Student: The target is a glycosyltransferase 61 catalytic domain-containing protein from Acetobacter persici: MSPQDVSFFKELVLVDGLSNHGVYMSPLAFSRTDAMVASVPGAQVRKLYLTRKNRARSIRDEDSLMDFLQEQGFVCLDPSDLTLLEQIKIFKNAECVVGVMGAAMTNIMFCRKGTRVINLAPGTMPDTFFYFIAGLRGLDYYEIRGKLCEESESWDVPFEIERDHLAHVLSLSPQGQAS

The starting minibinder is: MSEKLIEEIREKLLRIYLGKPKNVPREFRPQIFEENGKLYAKAERRTYKGDKIIEEEIFKIELEKLN

Co-folded model of the target and the binder:
Amino acid sequence: MSPQDVSFFKELVLVDGLSNHGVYMSPLAFSRTDAMVASVPGAQVRKLYLTRKNRARSIRDEDSLMDFLQEQGFVCLDPSDLTLLEQIKIFKNAECVVGVMGAAMTNIMFCRKGTRVINLAPGTMPDTFFYFIAGLRGLDYYEIRGKLCEESESWDVPFEIERDHLAHVLSLSPQGQAS
Amino acid sequence: MSEKLIEEIREKLLRIYLGKPKNVPREFRPQIFEENGKLYAKAERRTYKGDKIIEEEIFKIELEKLN
């Protein structure tokens, strides 16, 4: 398979993902994203937990989870409070990003290849969008799907993330053959 | 890659994402990667009971052009 075939294939996968979830990413968009990231100095923060003002798909007892993550060196922030340039600065140098599946997590497109991303979601969420972003960016991507707090056919309900499970995933070696 | 193969990847992902047993903690290690000049789609699913992994499942599909 030639480099052009690989690029064409990645474009096809992206277009399918966009049609299913409404995000518009093309090979040209990726190269423009890379150019913007290269032109912006990175921030010093290495570990991010993404908070949200939206209460949809909220984690039960999230404050306790955030306390645990802060003890592990995570900085908690809501990307919607930042300008685009500020988002690029912070995500460019992130080594680990944790957050609930949603719009804020699209900022992982600014992360360097190999950045660890742990996407948290209710078990019922039928979203495959971040799979394709992570693959196209070469991220060390994990998805944790937790138990719903009540029976529901919707994914827009509170859910649980077990601290010990998250801690375990945080402790894993990078995907593939670890050094 | 054909439209058929793209939909097959999505269907396999959703089957794993939404599959039984339901409502238990799970971790997924999904990725699209290149190995030996070929593209692959895979996902590893791990189902937990407490701190123990009680089930592991993987799919892996070569994302080759038609032929």

Where do they meet?

Tutor: The binder's first helix lies against target Thr128, Tyr131 and Phe132. Its first strand pairs with the target strand carrying Glu143 and Arg145, and also reaches target His165 and Val169 on a nearby helix. All structures and binding outcomes here are computed predictions, not laboratory measurements.

Student: Taking mutations as the binder's, what do p.Glu27His and p.Tyr48Thr do?

Tutor: The candidate ranks lower than the start. Glu27 on the first strand hydrogen-bonds to target His165, and Tyr48 on the second to target His168. Losing these bonds may matter, but no reliable pose emerges.

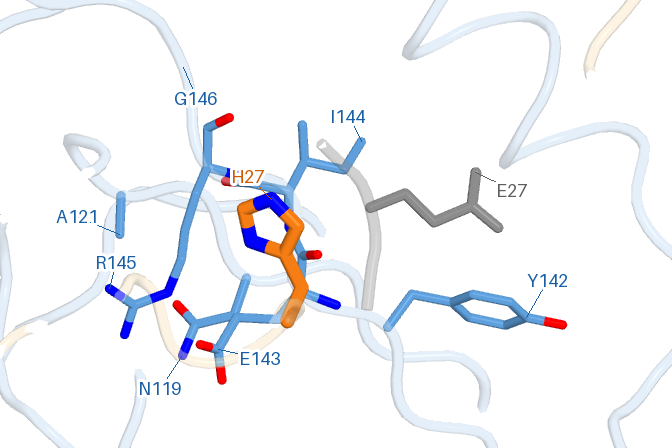
p.Glu27His overlaid on the earlier pose near target Tyr142 to Gly146, with the old side chain gray, the new orange and target residues blue. In every panel, a dashed line is a polar contact in that particular model; only those that persist from model to model count as bonds in the text.

Student: And p.Ile9Leu with p.Arg26Lys?

Tutor: They underperform in silico. Helix residue Ile9 rests against target Tyr131 and Phe132, while strand residue Arg26 pairs its backbone with target Arg145. The new placement is uncertain, leaving these conservative changes' cost unexplained.

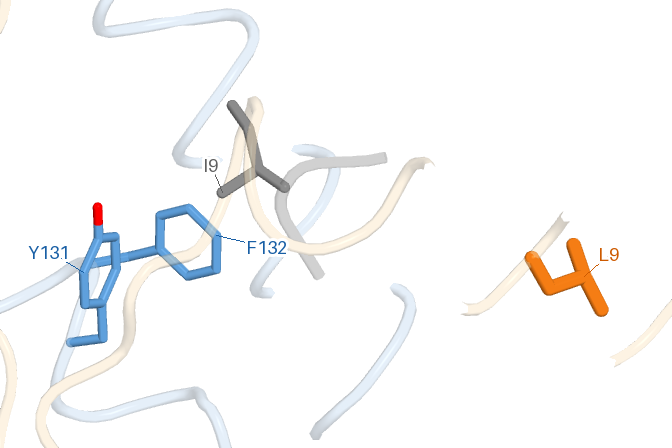
p.Ile9Leu overlaid on the earlier pose beside target Tyr131 and Phe132.

Student: What about p.Glu27Ile with p.Gln31Arg?

Tutor: This ranks higher and becomes the best design so far. Ile27 gives up the hydrogen bond but packs against target His165 and Val169, plausibly suiting that partly nonpolar patch. Arg31, further along the strand, keeps the backbone bond to target Tyr131. Neither mutation can be credited alone.

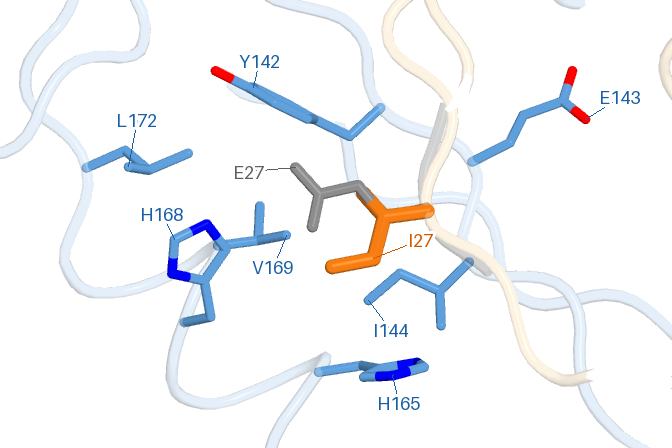
p.Glu27Ile near target His165 and Val169.

Student: Building on that, p.Arg26Glu and p.Arg31Glu?

Tutor: They rank far lower. Both backbone bonds survive, but the binder shifts and its helix loses several contacts. Two charge reversals may sit badly near acidic target residues such as Glu143.

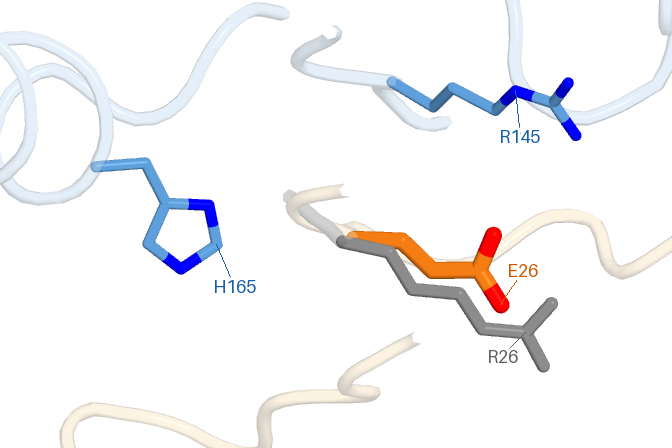
p.Arg26Glu with target Arg145 and His165.

Student: How do p.Arg26Leu and p.Pro30Lys fare?

Tutor: They underperform heavily in silico, with no dependable pose. Strand residue Pro30 sits against target Tyr131 and Tyr141, an aromatic surface that may disfavor a charged lysine, though Leu26 could contribute.

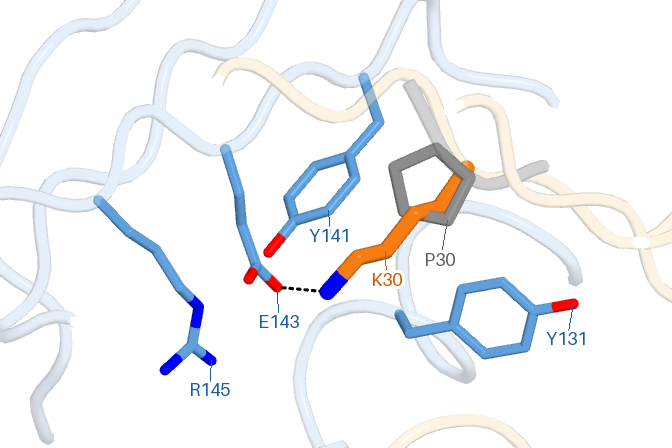
p.Pro30Lys near target Tyr131 and Tyr141.

Student: What of p.Ile6Gln with p.Arg10Ile, in the helix?

Tutor: The pair ranks much lower. Ile6 touches target Gly22 and Phe132, and Arg10 touches target Thr128. Polar glutamine may cover the phenylalanine poorly, but the model cannot place this candidate with confidence.

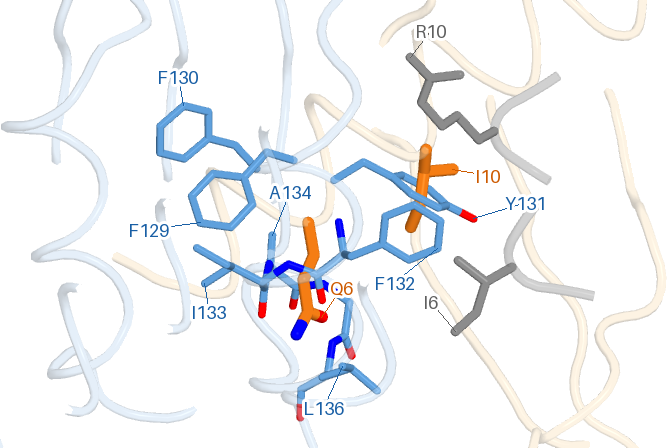
p.Ile6Gln and p.Arg10Ile overlaid on the earlier pose near target Tyr131 and Phe132.

Student: And p.Leu18Phe with p.Pro30Ala?

Tutor: That ranks lower. Phe18 on the helix adds target Met125 to leucine's contacts with Thr124 and Pro126. Ala30 keeps its packing and, having the amide hydrogen proline lacks, bonds to target Tyr141's backbone. These gains don't explain the drop.

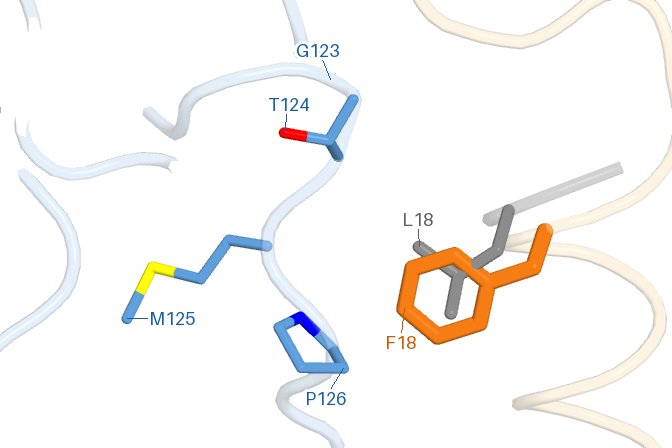
p.Leu18Phe beside target Thr124, Met125 and Pro126.

Student: What happens with p.Leu14Phe and p.Phe28Trp?

Tutor: They underperform in silico. Phe14 only grazes target Pro126 and Thr128, where leucine packed. Trp28 keeps its strand pairing but leans on target Glu143 instead of Arg145, and binder Tyr17 loses its bond to Glu143. The extra bulk may disturb the fit.

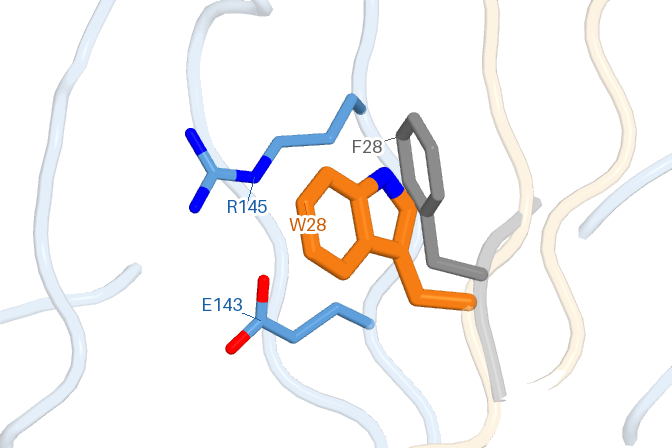
p.Phe28Trp with target Glu143 and Arg145.

Student: How about p.Tyr17Gln with p.Pro30Phe?

Tutor: This outperforms the best design so far by a wide margin in silico and replaces it. Gln17 on the helix trades tyrosine's bond to target Glu143 for bonds to target Tyr131 and the Asp127 backbone. Phe30 packs against target Tyr131 and Gly135, where glycine leaves room for a ring, and bonds to Tyr141's backbone. Ala30 made that bond too, so it probably isn't the whole explanation.

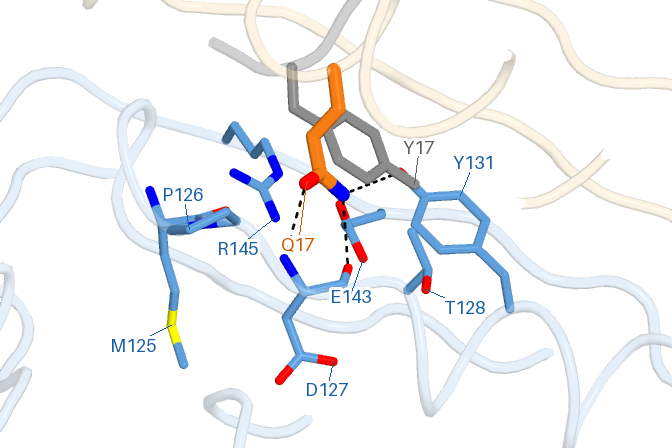
p.Tyr17Gln among target Asp127, Tyr131, Glu143 and Arg145.

Student: From there, p.Arg26Gln and p.Arg29His?

Tutor: The candidate ranks lower. Gln26 preserves the backbone pairing. Strand residue Arg29 forms a salt bridge with target Asp140 and hydrogen bonds to Tyr142 and the Pro174 backbone. The shorter, mostly neutral histidine keeps only a hydrogen bond to Asp140 and packing against Tyr142.

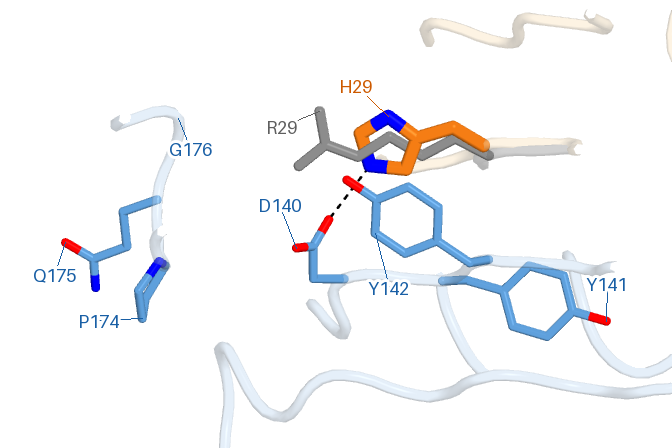
p.Arg29His near target Asp140, Tyr142 and Pro174.

Student: And p.Arg26Gln with p.Glu64Lys?

Tutor: It ranks about level, so neither is kept. Gln26 again pairs with target Arg145, and loop position 64 has no lasting target contact either way. This suggests that His29 caused the previous drop.

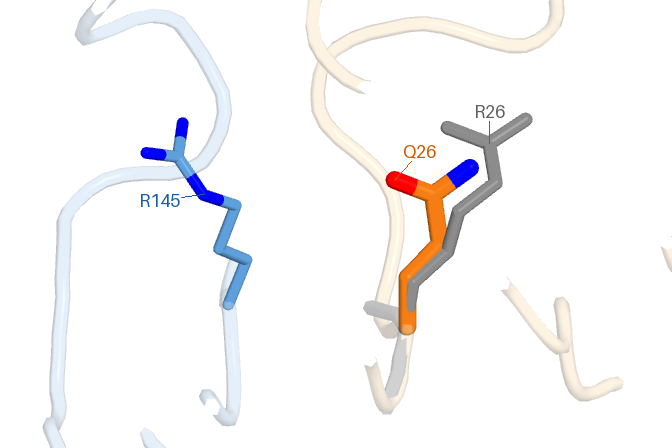
p.Arg26Gln beside target Arg145.

Student: What do p.Arg26Trp and p.Phe30Val give?

Tutor: A far lower rank. Trp26 keeps the pairing and adds contact with target Gly123, but Val30 merely brushes target Tyr141. Losing the ring's cover over Tyr131 and Gly135 is a plausible cause.

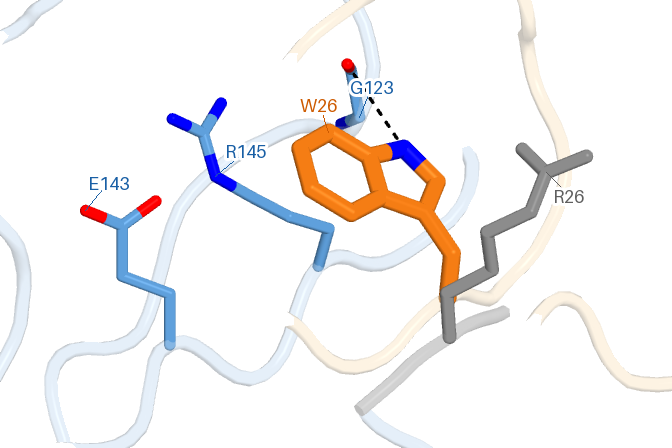
p.Arg26Trp near target Gly123, Glu143 and Arg145.

Student: What about p.Gln17Phe with p.Ile27Ser?

Tutor: They underperform badly in silico, and the pose moves. Phe17 touches target Tyr131 and Arg145 but cannot make glutamine's side-chain hydrogen bonds. Little Ser27 meets target Ile144 instead of His165 and Val169. Either loss could matter.

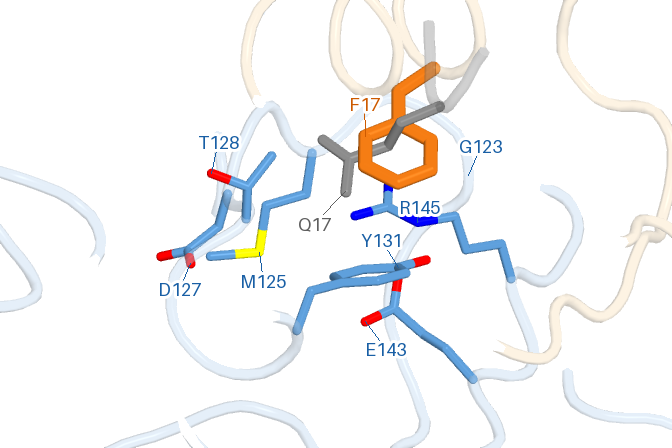
p.Gln17Phe near target Asp127, Tyr131 and Arg145.

Student: And p.Ile27Arg with p.Ile32Lys?

Tutor: These rank much lower, without a trustworthy pose. Both put long, charged chains where strand isoleucines packed, Ile27 against target His165 and Val169 and Ile32 against target Gly135. Burying those charges may be costly.

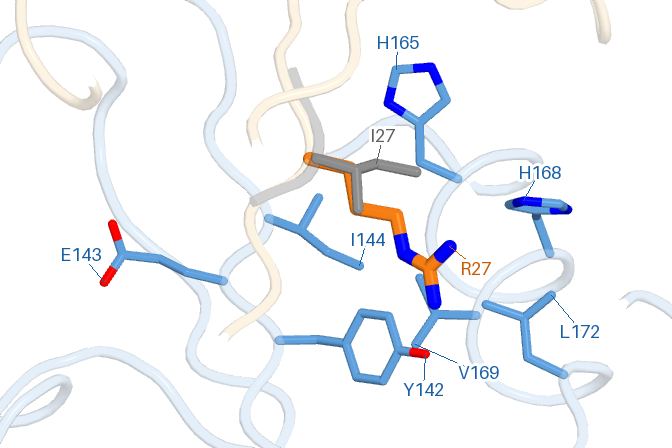
p.Ile27Arg overlaid on the earlier pose near target His165 and Val169.

Student: How do p.Asn23Ala and p.Phe30Trp compare?

Tutor: They rank far lower. In the loop, Ala23 loses asparagine's hydrogen bond to target Leu148's backbone and scarcely reaches Lys147. Trp30 keeps the strand pairing and bonds to target Tyr131's backbone, but packs against Tyr141 rather than Gly135. Their shares of the loss are unclear.

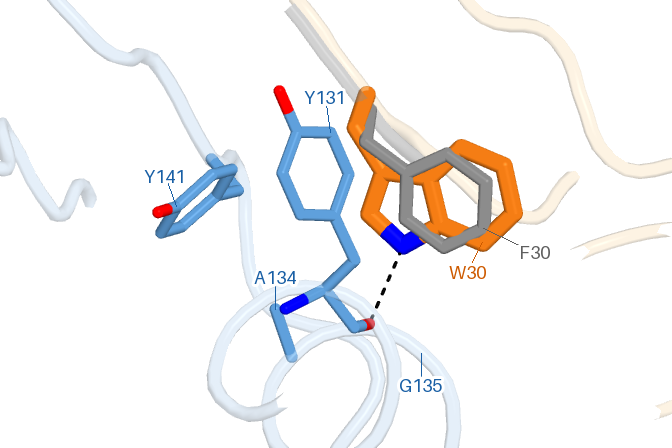
p.Phe30Trp among target Tyr131, Gly135 and Tyr141.

Student: What of p.Glu3Met with p.Leu13Tyr?

Tutor: The candidate underperforms sharply in silico. Helix position 3 has no stable target contact before or after. Leu13 nestles among target Thr128, Tyr131 and Phe132, whereas Tyr13 loses them all and the pose shifts. Tyrosine is probably too large there.

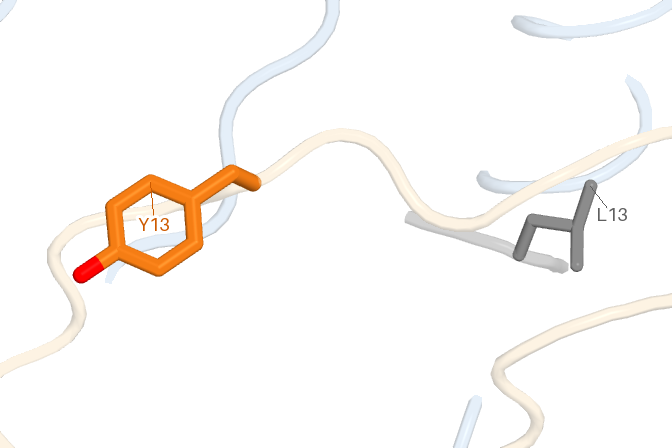
p.Leu13Tyr with the old binder overlaid on the new pose, and no target residue close enough to draw.

Student: And p.Gln17Asp with p.Ile27Glu?

Tutor: They rank far lower, with the binder displaced. Glu27 regains its bond to target His165, but Asp17 holds no consistent contact. Aspartate is shorter than glutamine, lacks its amide donor and may be repelled by target Asp127 and Glu143.

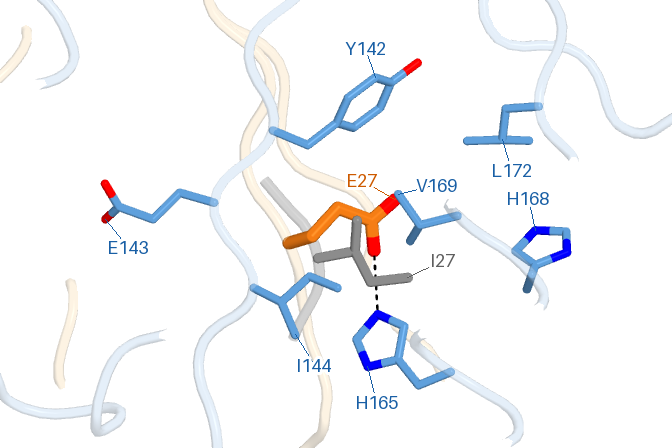
p.Ile27Glu near target Ile144, His165 and Val169.

Student: Which design is best overall?

Tutor: The one carrying p.Tyr17Gln, p.Glu27Ile, p.Pro30Phe and p.Gln31Arg, which ranks far higher than the start and has a confidently predicted interface: MSEKLIEEIREKLLRIQLGKPKNVPRIFRFRIFEENGKLYAKAERRTYKGDKIIEEEIFKIELEKLN

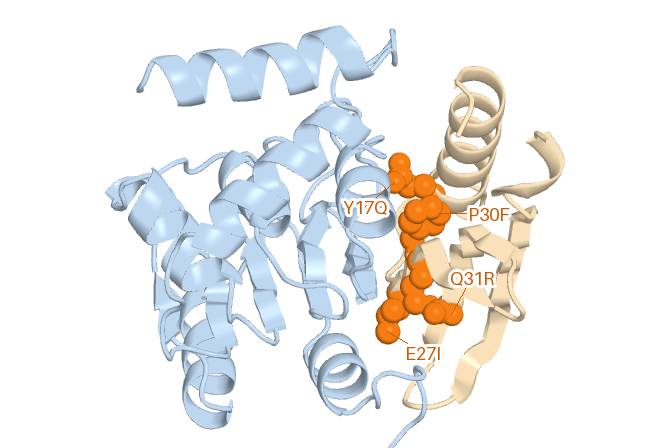
The final complex, with the target pale blue, the binder pale orange and side chains that differ from the start as orange spheres.

Student: What does this target want from a binder?

Tutor: The predictions favor a strand whose backbone at binder positions 26, 28 and 30 pairs with target Arg145, Glu143 and Tyr141. Along it, they favor isoleucine at 27 against His165 and Val169, arginine at 29 for Asp140, and phenylalanine at 30 over Tyr131 and Gly135. Position 26 appears to tolerate glutamine.

On the helix, they favor aliphatic side chains at 6, 9, 13 and 14 covering the target surface from Pro126 to Phe132, with Arg10 bonding to Thr128 and a neutral amide at 17 linking Asp127 and Tyr131. Asn23 ties the binder's loop to target Leu148.

They disfavor aromatic bulk at 13 and 14, acid at 17, acids at both 26 and 31, and positive charge at the packing positions 27, 30 and 32. Because the mutations come in pairs, each single-position preference remains an inference.